The starting design is a 71-residue, three-helix minibinder that lays its first helix across two helices and an adjoining loop of its target, an acylphosphatase from Treponema. Every structure and outcome here is a computed view of the interface, not a laboratory measurement.

Target: MRRKRWVLHMRKETSPNTGRKAARAFVEGRVQGVGFRYWTVQVAREFGITGWVRNCPDYSVEIFAEGEGSALYDFFDAVQHTHPRAYISNFTVTAAQYQGLPSFEILF

Starting design: ELSFKPPATSPQGRIAGYLGNLLLRKEYRRNGNIAALIRRFERRLARTPDDDGSAVMREAHERVLAFLRSQ

Here is the predicted structure of the unmutated complex.
């Protein structure tokens, strides 16, 4: 039976955690009508991210996300690479002003 | 760098493995105790909906648990 080839390595470095940050992501591709917004909500919940996601008139998706810096990067990494049915052709992230939103919601 | 390499399977299985590694990395930063991680992922799995839209998320949690329990 195949055994896992996993290696558990821990860096002892202090992770930079300077507080909560905000960013906006602009997502292009086959990203509307495939459950992408609901997937984004599920991922945000798992990483402790607040903000919102919406469909745009140009068929792209916009995400506003807030969280601790490392969680925020992990959130975007997951959203970009793990959706079962979307095909992302472009994924752009820019810094944004923190607003202190209490949850992660779909905006219609 | 905490990660696991899931067995080669379907494309969905690889996605679940990728997501599982991200979740594990996040939780390990919070608390590196293996027994505590097992308990935490057991609770997260129990709260994951049992529907088709959550299948990838559920599988990701299952893969992390299998890895942790093998350590």
């Amino acid at each position: 039976m195949r055994r896992k080839r996993w290696v558990l390595h821990m860096r002892k470095e202090t992770s930079p955690n300077t507080g909560r940050k905000a960013a906006r992501a602009f997502v292009e591709g086959r990203v509307q009508g495939v459950g992408f917004r609901y997937w984004t909500v599920q991922v945000a919940r798992e990483f402790g991210i607040t903000g919102w996601v919406r469909n745009c008139p140009d068929y792209s998706v916009e995400i506003f996300a807030e969280g601790e810096g490392s969680a925020l990067y992990d959130f975007f990494d997951a959203v970009q690479h793990t959706h079962p049915r979307a095909y992302i052709s472009n994924f752009t992230v820019t810094a944004a002003q923190y607003q202190g939103l209490p949850s992660f919601e779909i905006l219609f | 760098e905490l990660s696991f390499k899931p067995p080669a399977t379907s494309p969905q299985g690889r996605i679940a493995g990728y997501l599982g590694n991200l979740l594990l990395r996040k939780e390990y930063r919070r608390n590196g105790n293996i027994a505590a991680l097992i308990r935490r992922f057991e609770r997260r799995l129990a709260r994951t909906p049992d529907d088709d839209g959550s299948a990838v998320m559920r599988e990701a949690h299952e893969r992390v648990l299998a890895f942790l329990r093998s350590q």

On the binder's first helix, Leu19, Leu22, Leu23 and Lys26 gather around target Phe47. Ile15 rests on target Thr82, Tyr18 meets target Asp77 and His81, and Arg25 and Arg29 pair with target Asp74. From the third helix, Val56 and Met57 cover target Trp39, while His61 shares target Glu46 with Arg44 of the second helix. This design is the initial running best.

The first variant has arginine in place of Tyr18, which hydrogen-bonds to target Asp77 and lies against target His81. The binder with Arg18 is predicted to bind about as avidly as the running best, so tyrosine stays. Arginine makes a salt bridge to Asp77 and stretches along target His81 and Thr82, apparently a fair exchange for the ring and its hydroxyl.

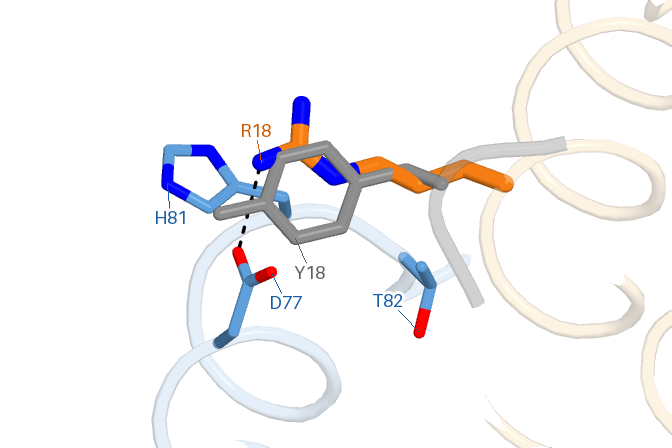
Arginine (orange) in place of binder Tyr18 (gray), with target Asp77, His81 and Thr82 (blue). Here and below, any dashes link polar atoms that lie close in one sampled model; the text follows the consensus of the predictions, so the two can differ.

Next comes glutamate in place of the same Tyr18, the partner of target Asp77 and His81. The modelled interaction loses strength against the running best. Glutamate only grazes His81 and makes no bond to Asp77, as one might expect of two carboxylates, so lost packing and lost bonding probably both contribute.

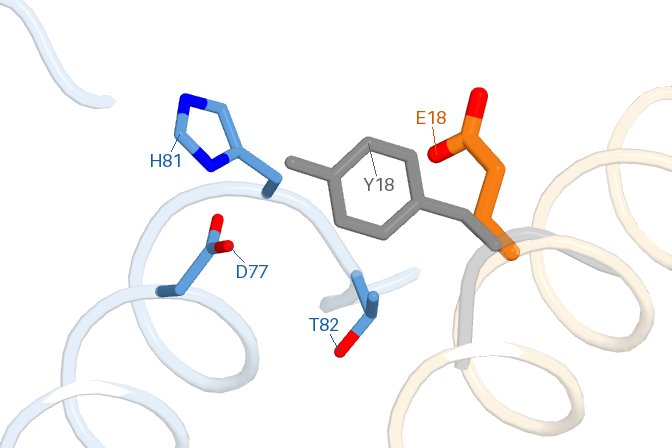
Glutamate in place of binder Tyr18, with target Asp77, His81 and Thr82.

One variant combines serine in place of Ile15, isoleucine in place of Tyr18, serine in place of Tyr28 and leucine in place of His61. Ile15 touches target Thr82, Tyr18 target Asp77 and His81, and His61 target Glu46, while Tyr28 has no lasting contact. With these in place, the binder is predicted to underperform the running best. It shifts, and although Ser15 bonds to the backbone of Thr82, the hydrogen bonds from positions 18 and 61 disappear. The cost cannot be assigned to any one mutation.

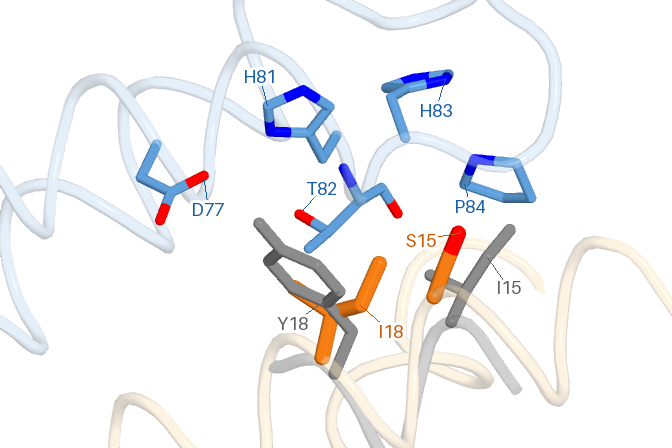
Isoleucine and serine in place of binder Tyr18 and Ile15, with target Asp77 and His81 through Pro84.

In the loop before the binder's third helix, histidine goes in place of Ser54, which just brushes target Gln42. With His54, the binder is expected to grip the target better, and it becomes the running best. The imidazole lies against Gln42, and the backbone of binder Gly53 gains a hydrogen bond to that same glutamine. The larger side chain seems to seat a loose edge of the interface.

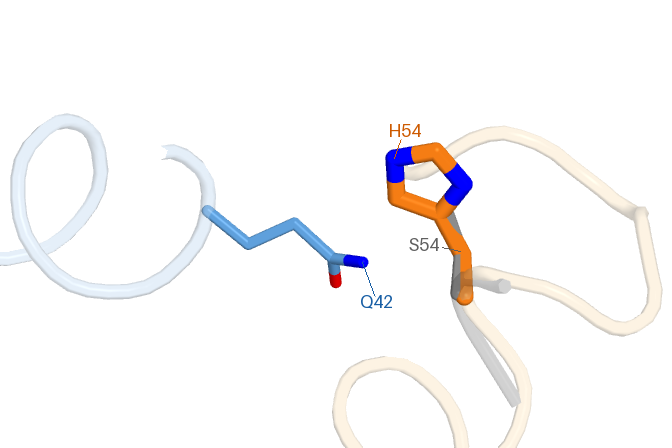
Histidine in place of binder Ser54 beside target Gln42, with the old binder overlaid on the new pose.

On that background, lysine goes in place of His61, which hydrogen-bonds to target Glu46. The Lys61 variant probably binds more strongly, by this prediction, and is carried forward. The hydrogen bond becomes a salt bridge, although binder Leu19 loses touch with target Phe47. Lysine is flexible and reliably charged, which likely suits the carboxylate better than a mostly neutral histidine does.

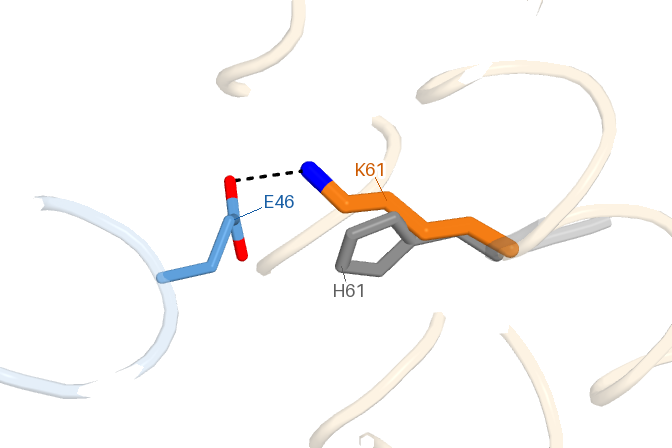
Lysine in place of binder His61, with target Glu46.

Near the beginning of the binder's first helix, isoleucine goes in place of Gln12, which skims target Pro84. The binder with Ile12 is expected to bind less avidly than the running best. Isoleucine finds no stable partner, and so small a change in contacts does not really explain the result.

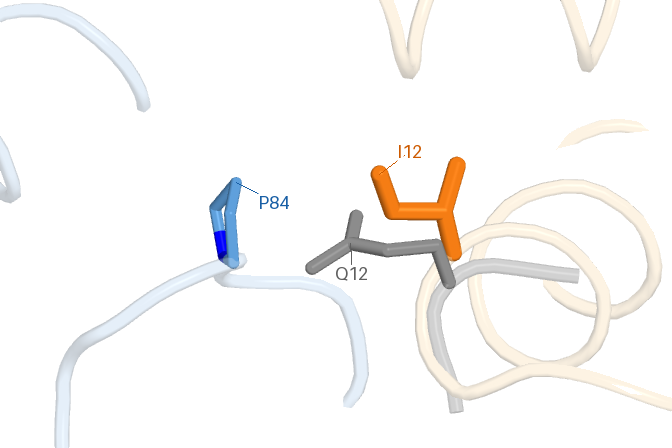
Isoleucine in place of binder Gln12, with target Pro84.

Another variant has tryptophan in place of Gln12, histidine in place of Tyr18, methionine in place of Leu23 and tyrosine in place of Met57. Gln12 lies by target Pro84, Tyr18 now engages target Asp77, His81 and Thr82, Leu23 meets target Phe47, and Met57 spans target Trp39, Gln42, Val43 and Glu46. The computed interaction loses a great deal of strength against the running best. No reliable binding arrangement emerges, so there are no new contacts to interpret and no single mutation to blame.

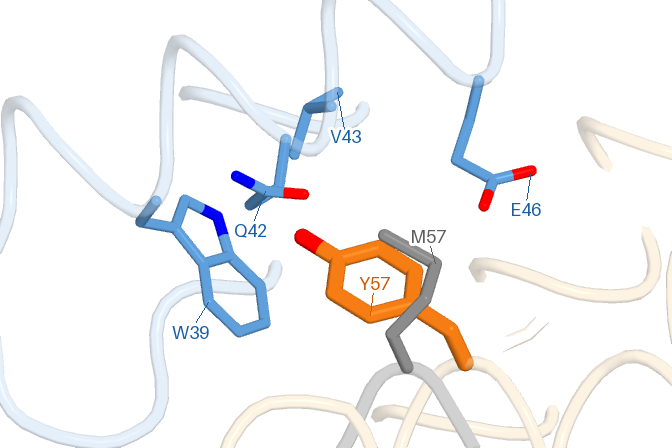
Tyrosine in place of binder Met57, with target Trp39, Gln42, Val43 and Glu46.

Arginine then goes in place of Ile15, which rests on target Thr82. With Arg15 in place, the binder is predicted to underperform the running best. Arginine reaches beyond Thr82 to target His83 and Pro84, but the binder moves on the target. The added contact may come at the expense of fit elsewhere.

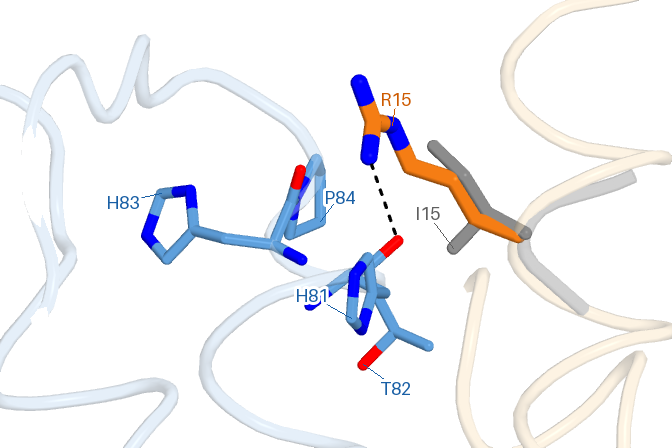
Arginine in place of binder Ile15 beside target His81 through Pro84, with the old binder overlaid on the new pose.

On the binder's second helix, tyrosine goes in place of Arg44, which holds target Glu46 by both a salt bridge and a hydrogen bond to its backbone. With Tyr44, the binder is expected to grip the target worse. Tyrosine makes no consistent contact, presumably because a rigid, neutral ring cannot reproduce arginine's charge and flexible reach.

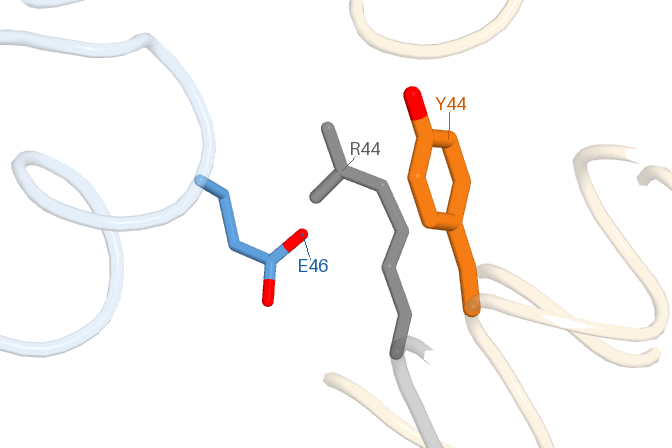
Tyrosine in place of binder Arg44, with target Glu46.

The next variant has valine in place of Leu23, one of the binder residues against target Phe47. The Val23 variant is predicted to bind far less strongly. Valine still touches Phe47, but the binder repositions, with Leu19 leaving target Thr82 and Leu22 leaving target Asp77. A plausible reading is that the helix must move for the shorter side chain to reach the ring, which unseats its neighbours.

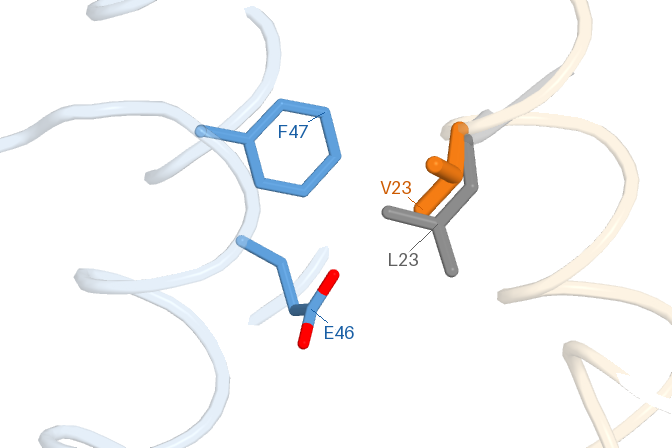
Valine in place of binder Leu23, with target Glu46 and Phe47.

Glutamine in place of Ile15, methionine in place of Leu23, asparagine in place of Arg29 and glutamine in place of Met57 arrive together. On the target, the old residues meet Thr82, Phe47, Asp74 and the helical face from Trp39 to Glu46, respectively. This binder is expected to bind far less avidly than the running best. It cannot be placed on the target with any certainty. Making two hydrophobic contacts polar could be responsible, but the mutations' effects are not separable.

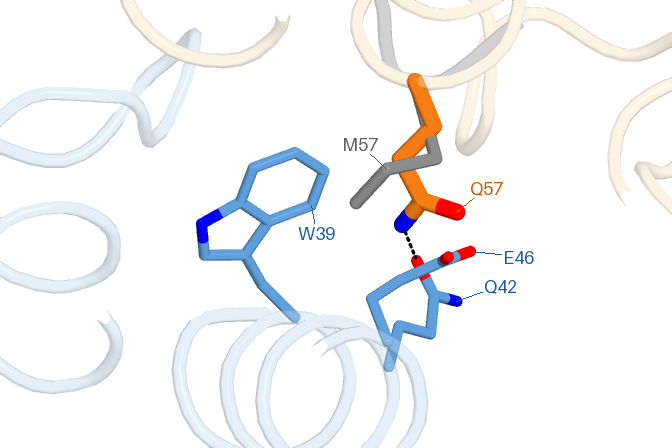
Glutamine in place of binder Met57 beside target Trp39, Gln42 and Glu46, with the old binder overlaid on the new pose.

A further combination has histidine in place of Leu19, tyrosine in place of Leu22, valine in place of Arg29 and tyrosine in place of Arg44. Leu19 touches target Trp39 and Thr82, Leu22 touches target Phe47, Asp77 and Ala78, and the arginines pair with target Asp74 and Glu46. The modelled interaction loses much of its strength against the running best, and no trustworthy docking is found. Tyr44 is already unfavorable alone, and polar rings in the leucine patch may add to the damage.

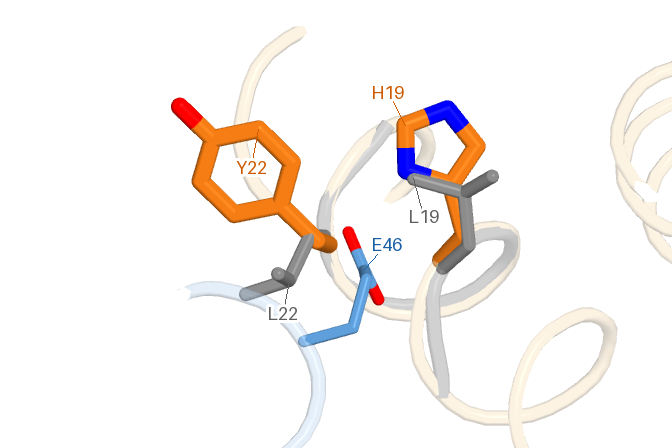
Tyrosine and histidine in place of binder Leu22 and Leu19, with target Glu46 and the old binder overlaid on the new pose.

Glutamine now goes in place of Tyr18, which hydrogen-bonds to target Asp77 and His81 and also leans on target Thr82. With Gln18 in place, the binder is predicted to underperform the running best by a wide margin. Glutamine only glances off His81 and Thr82 and misses Asp77. Since a neutral amide suffers too, charge repulsion is unlikely to be the whole story for glutamate. Both seem to lack the reach and packing surface that tyrosine and arginine offer.

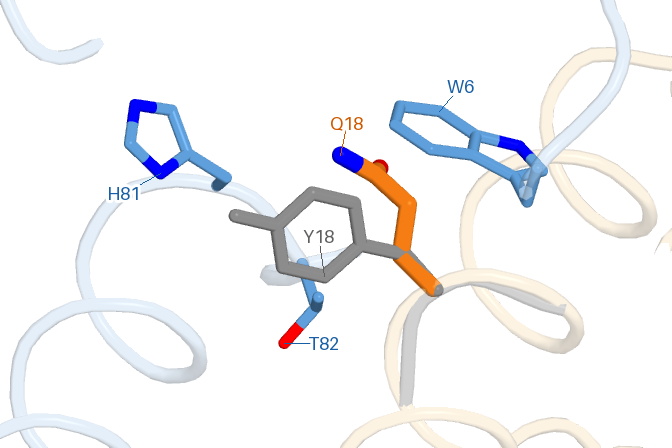
Glutamine in place of binder Tyr18 beside target Trp6, His81 and Thr82, with the old binder overlaid on the new pose.

The following variant has arginine in place of Ile15, lysine in place of Tyr18, arginine in place of Lys26 and histidine in place of Lys61. Ile15 and Tyr18 together cover target Asp77, His81 and Thr82, Lys26 lies on target Phe47, and Lys61 pairs with target Glu46. With these mutations, the binder is expected to grip the target far worse. Lys18 forms a salt bridge to Asp77, and Arg15 and Arg26 bond to the target backbone at His83 and Phe47. However, His61 scarcely reaches Glu46, and binder Gly53 loses its bond to target Gln42. Single mutations already disfavor Arg15 and His61, so both may contribute.

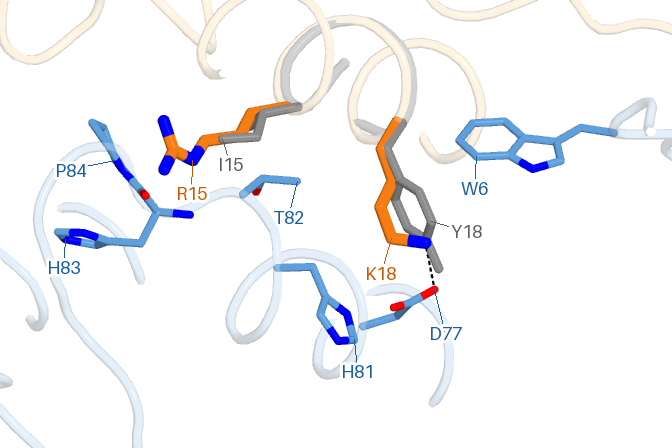
Lysine and arginine in place of binder Tyr18 and Ile15 beside target Trp6, Asp77 and His81 through Pro84, with the old binder overlaid on the new pose.

Phenylalanine goes in place of Leu19, which sits against target Trp39 and Thr82. By prediction, the Phe19 variant probably binds far less strongly. The ring keeps Thr82 but leaves Trp39 for target Val43, Glu46 and Ala78. The binder shifts, and its hydrogen bond to target Gln42 passes from Gly53 to His54. The ring appears too bulky for the space leucine fills.

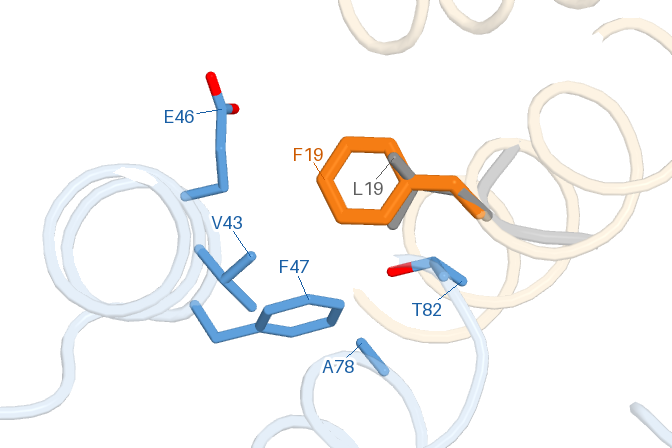
Phenylalanine in place of binder Leu19 beside target Val43, Glu46, Phe47, Ala78 and Thr82, with the old binder overlaid on the new pose.

One turn along the binder's helix, serine goes in place of Leu22, which contacts target Phe47, Asp77 and Ala78. The binder with Ser22 is expected to bind less avidly than the running best. Serine retains only Phe47, the pose changes, and binder Leu19 comes off target Thr82. A small polar side chain presumably cannot bridge the two target helices as leucine does.

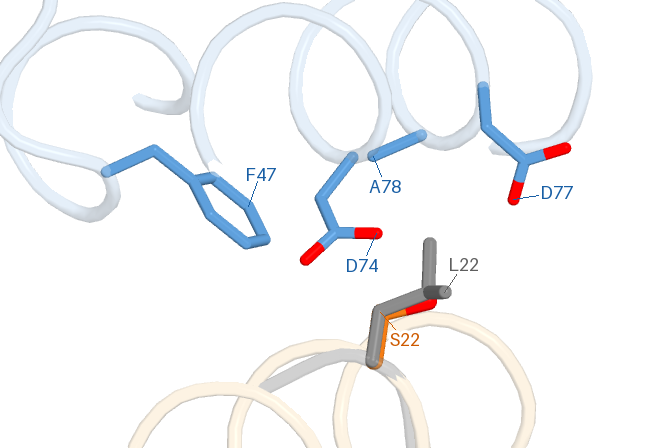
Serine in place of binder Leu22, with target Phe47, Asp74, Asp77 and Ala78.

Serine in place of Ile15, the residue on target Thr82, now appears alone. The computed interaction loses strength heavily against the running best. Serine still touches Thr82 and hydrogen-bonds to its backbone, but the binder slips and its Leu22 parts from target Phe47. The new bond apparently does not replace the support of a larger side chain.

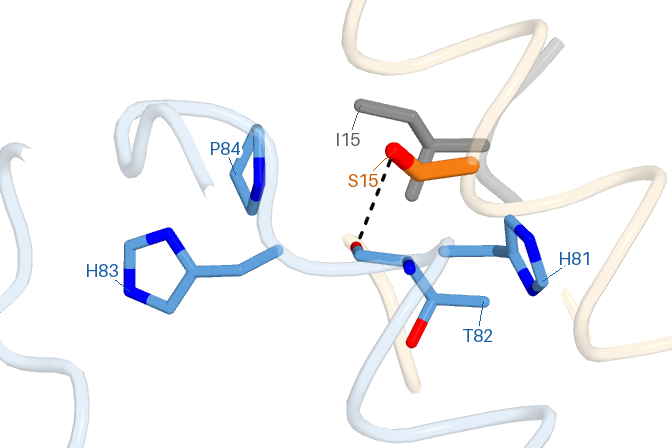
Serine in place of binder Ile15, with target His81, Thr82, His83 and Pro84.

Another variant brings asparagine in place of Pro7, lysine in place of Ile15, alanine in place of Gly17 and serine in place of Tyr28. Ile15 rests on target Thr82, whereas Pro7, in a binder loop, and Gly17 and Tyr28, on the first helix, have no lasting contact. With these in place, the binder is predicted to outperform the running best, and all four are kept. Lys15 lies along target Thr82 and His83 and bonds to the backbone of target His83 and Pro84, while binder Leu19 regains target Phe47. Lysine may fit this loop in a way that short serine and broad-tipped arginine do not. The other three new residues stay off the interface, but Ala17 could steady the helix, so no one mutation can take the credit.

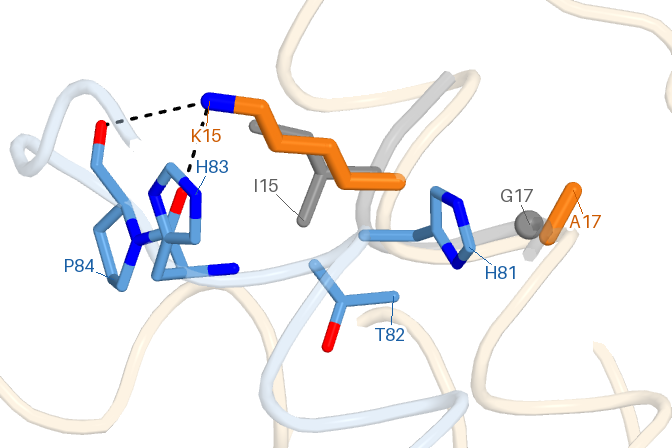
Lysine and alanine in place of binder Ile15 and Gly17, with target His81, Thr82, His83 and Pro84.

This last variant is the best overall and is predicted to bind far better than the starting design, with a confidently modelled interface. It carries Asn7, Lys15, Ala17, Ser28, His54 and Lys61.

Final design: ELSFKPNATSPQGRKAAYLGNLLLRKESRRNGNIAALIRRFERRLARTPDDDGHAVMREAKERVLAFLRSQ

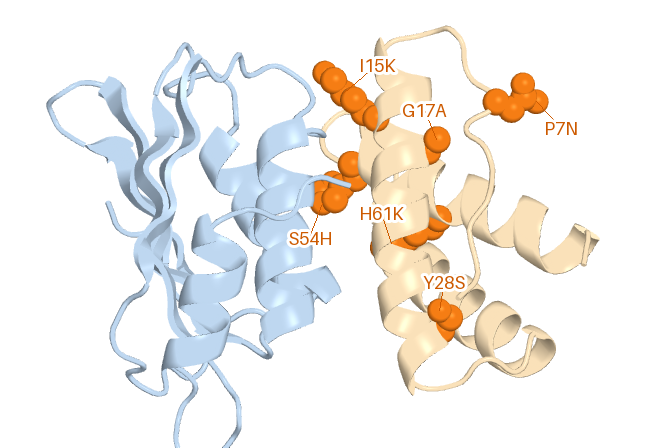
The whole final complex, with the target pale blue, the binder pale orange and the side chains that differ from the start as orange spheres.

What the predictions favor against this target is a closely fitted hydrophobic centre with polar anchors around it. Binder positions 19, 22 and 23 do best as leucines around target Phe47, since a larger ring at 19, a small polar residue at 22 and a shorter branched one at 23 each displace the binder. Binder Val56 and Met57 cover target Trp39, Lys26 flanks target Phe47 and Arg25 pairs with target Asp74, although none of these is tested alone.

At the rim, target Glu46 is best served by positive side chains, arginine at binder position 44 and lysine at 61, and target Gln42 by histidine at binder position 54. Position 18 calls for a large residue that both bonds to target Asp77 and lies along target His81, either tyrosine or arginine, and disfavors glutamate and glutamine. Position 15 accepts isoleucine against target Thr82, or lysine reaching the loop backbone in the company of its three fellow mutations, but serine and arginine are best avoided. Throughout, the predictions favor added contacts only when the central leucines stay seated.